Scientist: The target is the CesD2 protein from Enterobacterales: MVDTFNDEVLNHYLEQKGYTIQKEFLCGSAFFIGWRIETSFFSLAYRLDEQELILCSFEARNQTGLNGPVLSLTRLLEELYHHFSGIKKISAMKSKIGSDSERQKREELFNYFIRKGAVQQETEDGIWFVMNVNS

The starting nanobody, numbered sequentially along its chain, is: EVQLVESGGGLVQPGGSLTLSCAASGFTIRRKILAWYRQAPGKKRELVAAIDNKLNTHYMDSVKGRFTISRDNAKNSVYLQMNSLRAEDTAVYYCARISVALKGPDSWGQGTLVTVSS

In silico complex, binder last:
Amino acid sequence: MVDTFNDEVLNHYLEQKGYTIQKEFLCGSAFFIGWRIETSFFSLAYRLDEQELILCSFEARNQTGLNGPVLSLTRLLEELYHHFSGIKKISAMKSKIGSDSERQKREELFNYFIRKGAVQQETEDGIWFVMNVNS
Amino acid sequence: EVQLVESGGGLVQPGGSLTLSCAASGFTIRRKILAWYRQAPGKKRELVAAIDNKLNTHYMDSVKGRFTISRDNAKNSVYLQMNSLRAEDTAVYYCARISVALKGPDSWGQGTLVTVSS
Repeated sequence: MVDTFNDEVLNHYLEQKGYTIQKEFLCGSAFFIGWRIETSFFSLAYRLDEQELILCSFEARNQTGLNGPVLSLTRLLEELYHHFSGIKKISAMKSKIGSDSERQKREELFNYFIRKGAVQQETEDGIWFVMNVNS
Repeated sequence: EVQLVESGGGLVQPGGSLTLSCAASGFTIRRKILAWYRQAPGKKRELVAAIDNKLNTHYMDSVKGRFTISRDNAKNSVYLQMNSLRAEDTAVYYCARISVALKGPDSWGQGTLVTVSS
């Protein structure tokens, strides 16, 4: 009788969907600091903290065509929280790091969060966008 | 503005103990990975210990069993308990915030000196 939602369950699902999942380590050590998904549309670093999926970095790949990096990520996120009722919160911190192009793609992602009912929170952590799901 | 301020360094005899503190401001440590680094004269700065938001920890081999990293989210602080100190532990100790994106520190404190000497 174990209904366990954790990194292993999440990552297994992603691998079954054809995603490549890599461990991220603190440089120069074997200390695990997060997971990374690499796709042709984006690179995403993330952490799962119980029921909160924390988006640590989002690097859009410049792709031409019908589906952009932001759309690809938002479709994946929607699939994840629709599939896993254990995901109750998706969060990302507003970052000023990177080129104008990278910052513009992050703004597109944050606009998606807002459209889906996310709130911008000014916290001691900084400015966070938090989307509550599966309530 | 992000700041990390270390304290607790000093002179101690071999075999002694010290507790280092790192007070964070301009951000909350709750969702963050924090670490202690040290730099001895003429040496490269090296990772000593790290702790994530789930309290998973990592230690360099030479300090395992002697040093303990901890965090107190309510006080927005990170600590390094150093026991059984040795001369080789003499260094400036730095608190750092870890960026997953950079796979390394994105913010540093000013450092606190630990001297282990007879």

Colleague: All structures and effects on binding here are computed predictions, not laboratory measurements.

Scientist: The binder's D52, in CDR2, rests against target F31. What does D to R at position 52 do to target engagement?

Colleague: Engagement is predicted to be stronger, so R52 is carried forward. The arginine hydrogen-bonds to the backbone of target F32 and lies against target F32, I33 and R47. Elsewhere, binder R30 gains a salt bridge to target E52, while binder K54 loses one to target D7. The longer reach probably outweighs the cost of a positive charge near target R47.

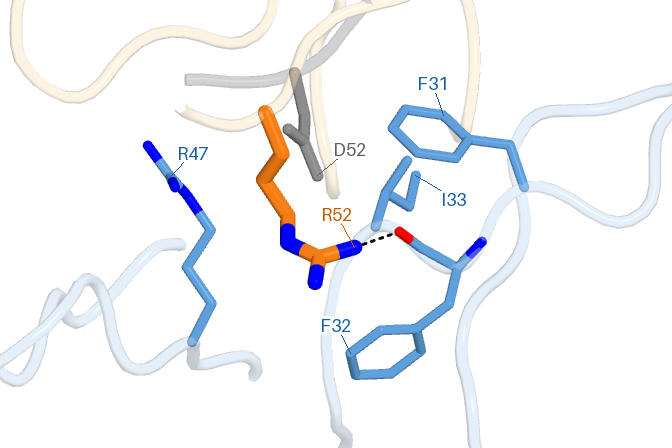
D to R at position 52, with the old side chain gray, the new one orange, and target F31, F32, I33 and R47 blue. The close-ups each come from a single predicted structure, whose polar contacts are dashed; the text goes by what most predictions agree on, which may be fewer bonds.

Scientist: G26 in CDR1 shares a backbone-to-backbone hydrogen bond with target E124. Is G to P at position 26 an improvement on the best design so far?

Colleague: No, it is predicted to be a large step backward. Proline touches E124, but the hydrogen bond is gone, and new contacts between binder H58 and target F32 do not compensate. Proline has no backbone NH and restricts the chain's shape, either of which could spoil this pairing.

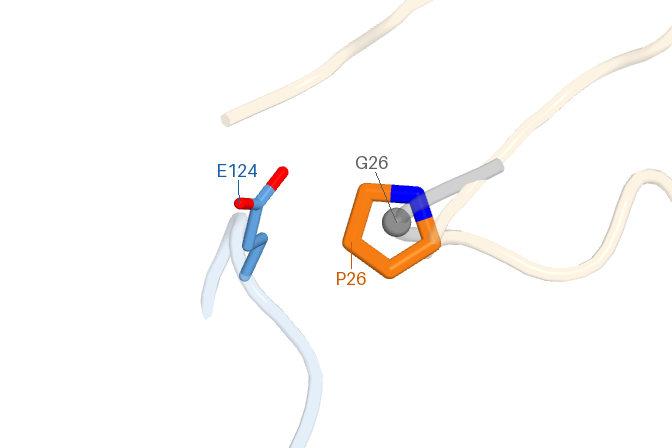
G to P at position 26 beside target E124, with the old binder laid onto the new pose.

Scientist: T57 in CDR2 only grazes target F31. Briefly, T to W at position 57 and binding?

Colleague: It impairs predicted binding, so threonine stays. Tryptophan makes no more of F31 than threonine does, and binder R52 stops packing against target F32. The bulky ring may disturb its surroundings while adding nothing itself.

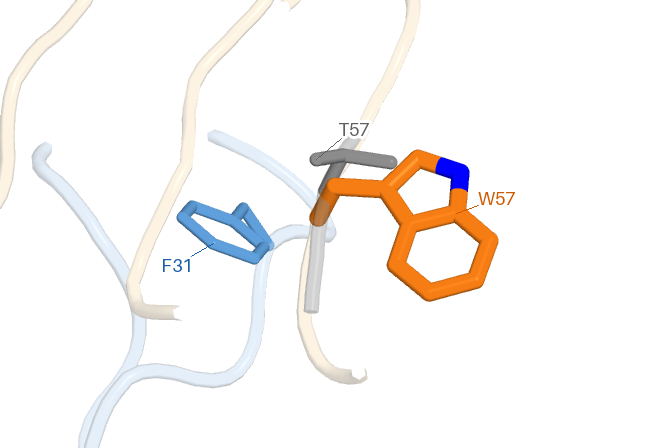
T to W at position 57, with target F31.

Scientist: F27 in CDR1 has marginal contact with target T123 and D125. Would the variant with F to N at position 27 bind more weakly or more strongly?

Colleague: Probably neither; the predictions are roughly equal, and F27 remains. Asparagine has no consistent contact with the target, which suggests that the ring's light touch contributes little.

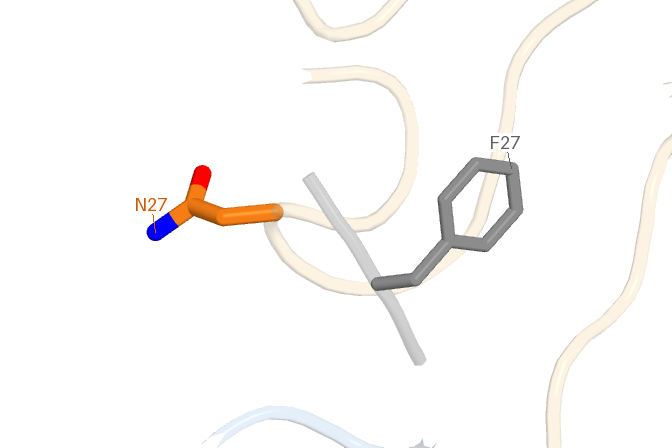
F to N at position 27, with the old binder laid onto the new pose and no target residue near enough to draw.

Scientist: K32 in CDR1 brushes target R47, M93, D125 and W128. Is K to R at position 32 predicted to strengthen or weaken binding?

Colleague: It is predicted to strengthen it, and this variant becomes the best design so far. Arginine settles against target M93 and forms a salt bridge with target D125. Since the charge is unchanged, the gain likely comes from geometry: the broad guanidinium group reaches farther and offers more ways to meet a carboxylate.

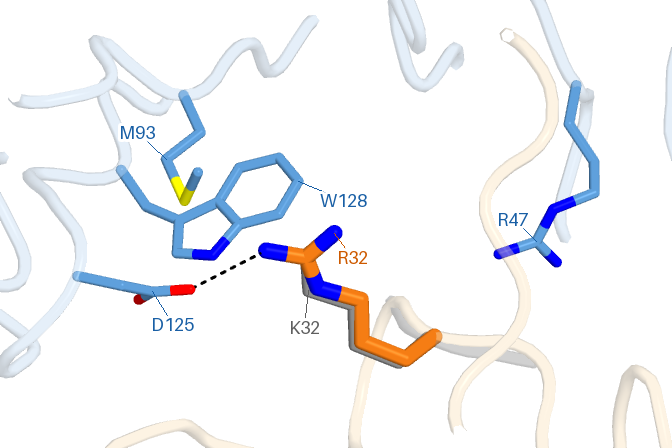
K to R at position 32, among target R47, M93, D125 and W128.

Scientist: G104 in CDR3 scarcely meets target L26. What do you expect for engagement from G to L at position 104?

Colleague: Stronger engagement is expected, and L104 joins R52 and R32 in the binder. Leucine packs against target C27, and binder K103 now meets target I33, though binder R52 loses its packing with target R47. A nonpolar side chain plausibly covers surface that glycine leaves bare.

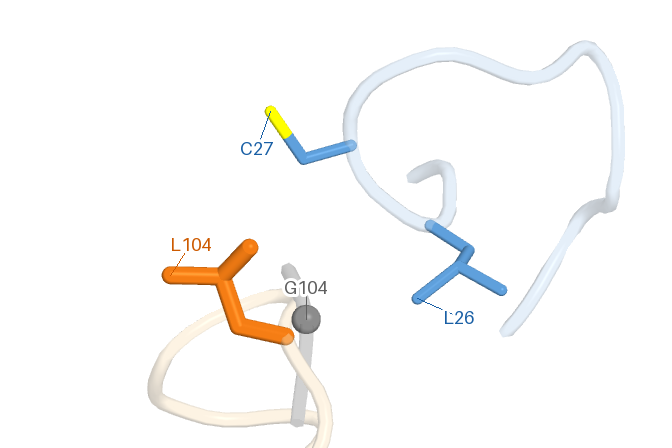
G to L at position 104, beside target L26 and C27.

Scientist: Next door, binder K103 forms a salt bridge with target E24, touches target I33 and hydrogen-bonds backbone to backbone with target C27. Does K to S at position 103 improve on the best design so far?

Colleague: No, it is predicted to be roughly equal, and lysine is retained. Serine keeps only the backbone bond. Binder R32 also loses its salt bridge to target D125, and binder R52 its hold on target F32. The backbone may be what matters at 103, but the contacts do not explain why those other losses are tolerated.

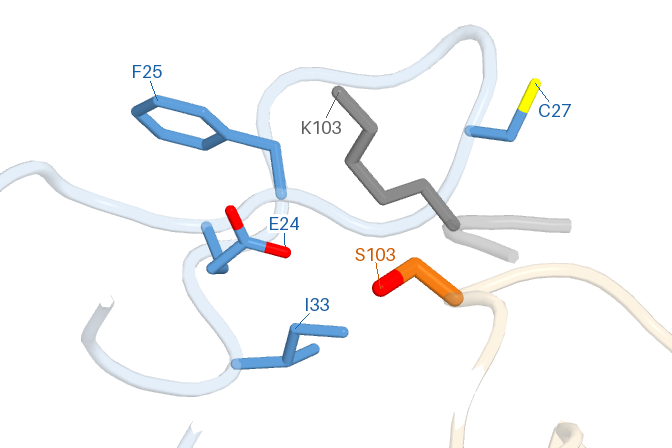
K to S at position 103, with target E24, F25, C27 and I33.

Scientist: Binder R52 currently lies against target F31, F32 and I33, with a hydrogen bond to the F32 backbone. In short, how does R to D at position 52 affect binding?

Colleague: It greatly impairs modelled binding, so arginine stays. Aspartate only skims target F31 and R47. Binder G26 and R97 lose their bonds to target E124 and D125, respectively, although binder K54 regains links to target D7 and L48. This reversal supports the inference that the site rewards arginine's length and ability to donate hydrogen bonds.

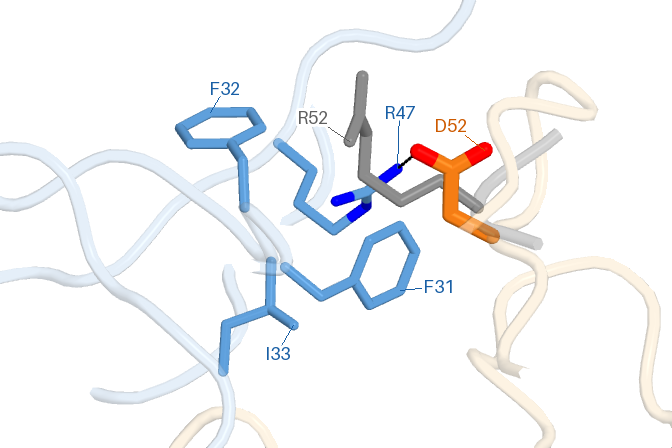
R to D at position 52, with target F31, F32, I33 and R47.

Scientist: I98 in CDR3 sits against target L26 and I33. Would I to T at position 98 make binding weaker or stronger?

Colleague: Weaker, according to the prediction, and the substitution is dropped. Threonine hardly reaches either residue. Being smaller and more polar, it is probably a poorer match for this hydrophobic patch.

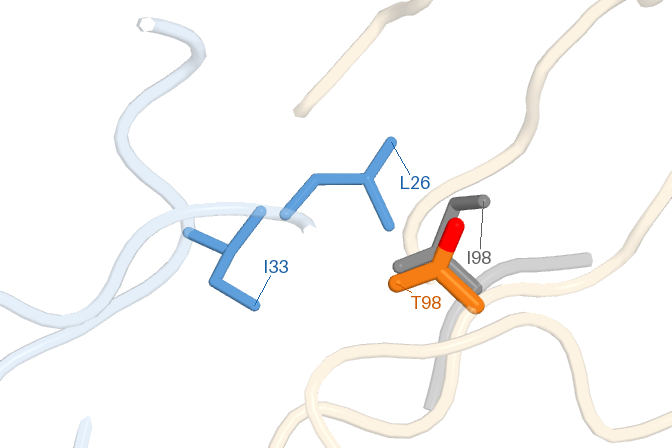
I to T at position 98, beside target L26 and I33.

Scientist: R31 in CDR1 packs against target E52, I54 and W128, forms a salt bridge with E52 and hydrogen-bonds to target Q121. There is also a backbone hydrogen bond with target R47. Does R to F at position 31 strengthen or weaken binding?

Colleague: Neither; predicted binding stays about the same, and arginine is kept. Phenylalanine preserves the backbone bond and lies against target S91, W128 and V130. Aromatic packing seems to make up for the lost polar interactions.

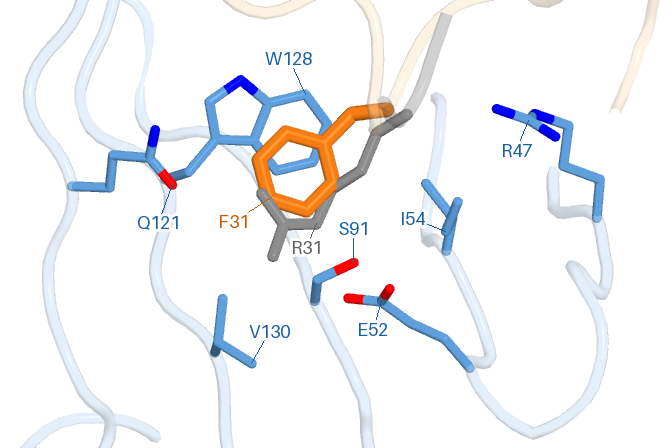
R to F at position 31, among target R47, E52, I54, S91, Q121, W128 and V130.

Scientist: Back to binder T57 and its faint contact with target F31. Is T to Q at position 57 an improvement?

Colleague: No, the computed result is about level, so threonine remains. Glutamine also just grazes F31. This position appears to offer little grip, accepting a flexible polar side chain more readily than a bulky tryptophan.

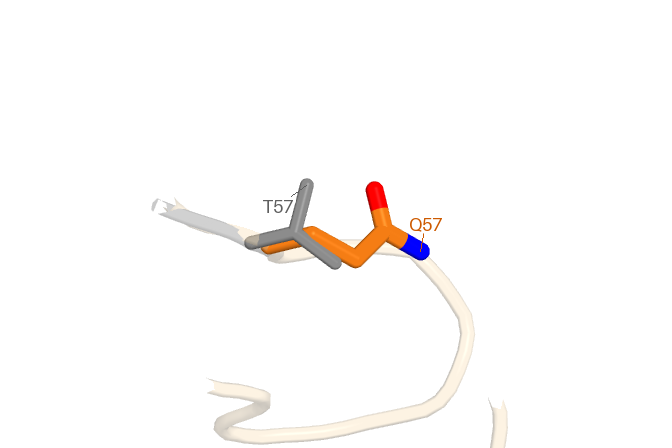
T to Q at position 57, with no target residue close enough to draw.

Scientist: R30 in CDR1 has a salt bridge to target E52. Briefly, R to V at position 30 and binding?

Colleague: Essentially no predicted effect, and valine is not adopted. It makes no lasting target contact. The salt bridge may be dispensable because binder R31 also pairs with target E52.

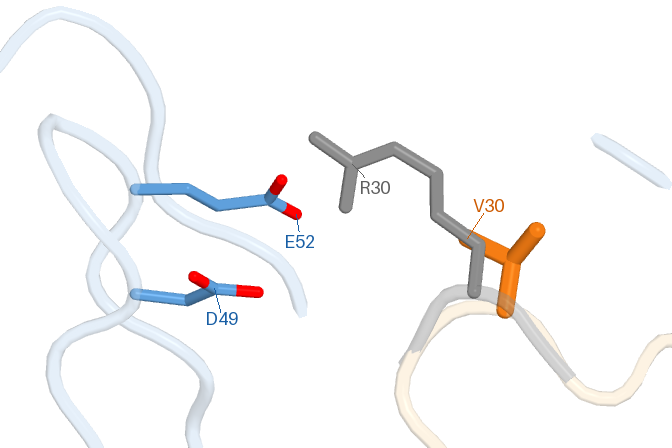
R to V at position 30, with target D49 and E52.

Scientist: V100 in CDR3 nestles against target I33 and C56. Would the variant with V to I at position 100 bind more weakly or more strongly than the best design so far?

Colleague: More weakly, by the prediction, so valine stays. Isoleucine keeps both contacts and adds target R47, so the contacts alone do not explain the decline. Perhaps the extra carbon crowds a space that valine already fills.

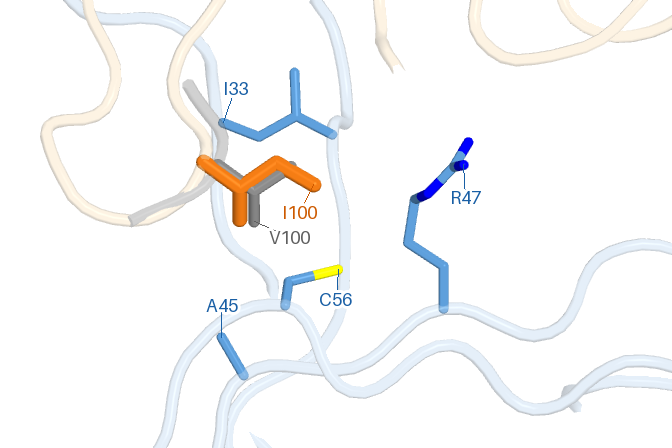
V to I at position 100, among target I33, A45, R47 and C56.

Scientist: P105 in CDR3 makes only glancing contact with target L26. Is P to K at position 105 expected to strengthen or weaken binding?

Colleague: It is expected to weaken it sharply, and proline is retained. Lysine finds no stable partner on the target. Binder V100 trades target I33 for M93, binder K103 loses its salt bridge to target E24, and binder R52 loses its hydrogen bond to target F32. Proline probably helps by holding CDR3 in shape, even though it hardly touches the target.

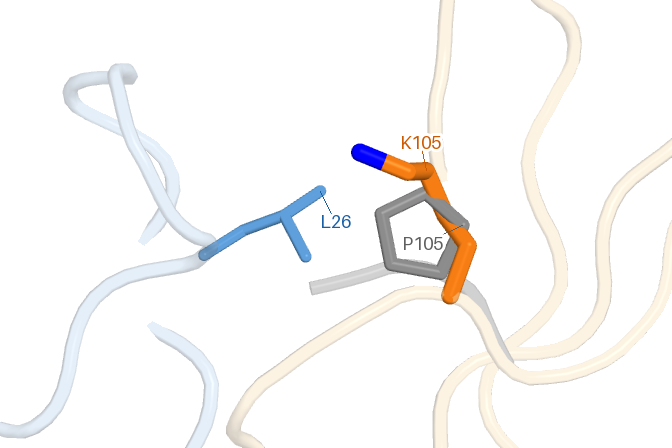
P to K at position 105, beside target L26.

Scientist: Return to binder R31, which contacts target R47, E52, I54, Q121 and W128. Predict the consequence of R to M at position 31 for engagement.

Colleague: Modelled engagement is weaker, so arginine stays. Methionine keeps just the backbone bond with R47 and the packing against W128. It apparently gives up arginine's polar interactions without supplying the broader packing of phenylalanine.

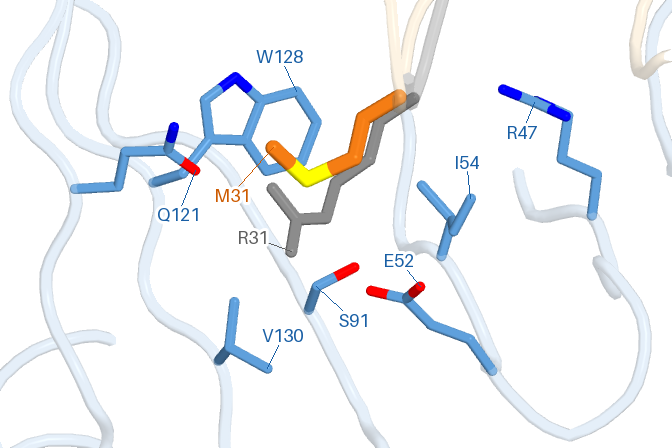
R to M at position 31, among target R47, E52, I54, S91, Q121, W128 and V130.

Scientist: H58 in CDR2 leans on target F31. Does H to W at position 58 improve on the best design so far?

Colleague: No, the two are predicted to be roughly equal, and histidine remains. Tryptophan rests on the same residue, while binder N53 gains a hydrogen bond to target D49. The smaller ring probably already provides the useful packing here.

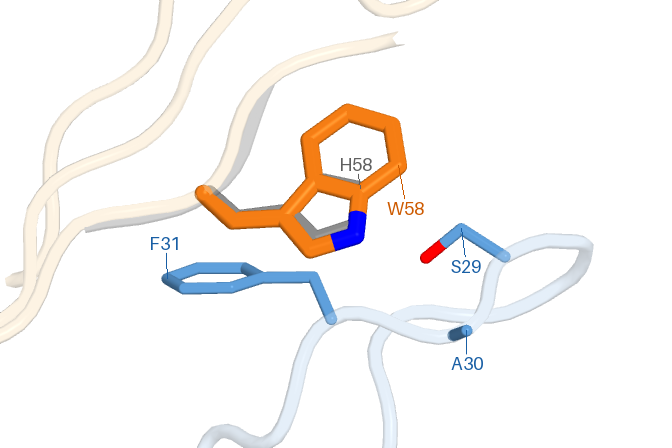
H to W at position 58, with target S29, A30 and F31.

Scientist: The binder's I33, in CDR1, fits against the target's F31, I33 and R47. What about I to F at position 33 and binding?

Colleague: It severely impairs predicted binding and is set aside. Phenylalanine touches the same residues, but binder R52 loses its contacts with target F32 and I33. That arginine instead bonds to the backbone of target L48 and sits near the like charge of target R47. The larger ring likely pushes it out of place.

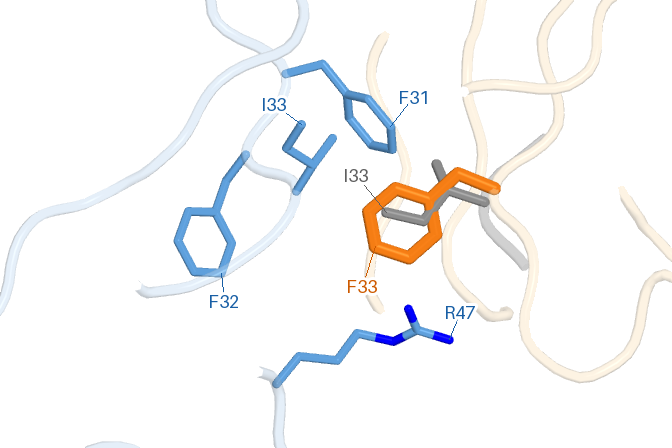
I to F at position 33, with target F31, F32, I33 and R47.

Scientist: Which design is best overall?

Colleague: The one combining D to R at position 52, K to R at position 32 and G to L at position 104. It is predicted to bind far better than the starting design, and its interface is modelled with confidence. Its sequence is: EVQLVESGGGLVQPGGSLTLSCAASGFTIRRRILAWYRQAPGKKRELVAAIRNKLNTHYMDSVKGRFTISRDNAKNSVYLQMNSLRAEDTAVYYCARISVALKLPDSWGQGTLVTVSS

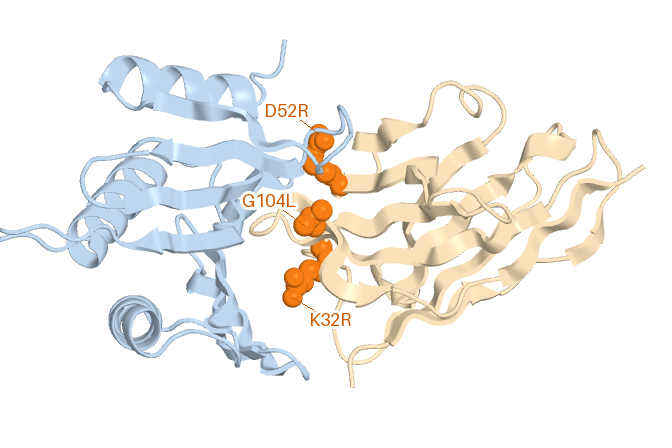
The whole final complex, with the target pale blue, the binder pale orange and the side chains that differ from the start as orange spheres.

Scientist: What does this target want from a binder?

Colleague: The predictions favor arginine at binder position 52, reaching across target F31, F32 and I33, and arginine at 32, facing target D125. Near target W128, position 31 can use arginine's polar contacts or phenylalanine's packing, while methionine falls short. The surface around target L26, C27, I33 and C56 suits well-fitted aliphatic side chains, namely binder I33, I98, V100 and L104. Binder G26 and P105 are favored too, probably for backbone pairing and loop shape.

The predictions argue against aspartate at 52, extra bulk at 33 or 100, a smaller polar residue at 98, tryptophan at 57, proline at 26 and lysine at 105. Positions 27, 30, 58 and 103 tolerate the substitutions tried, even where a salt bridge disappears, so fit and loop shape seem to matter more than keeping every charge pair.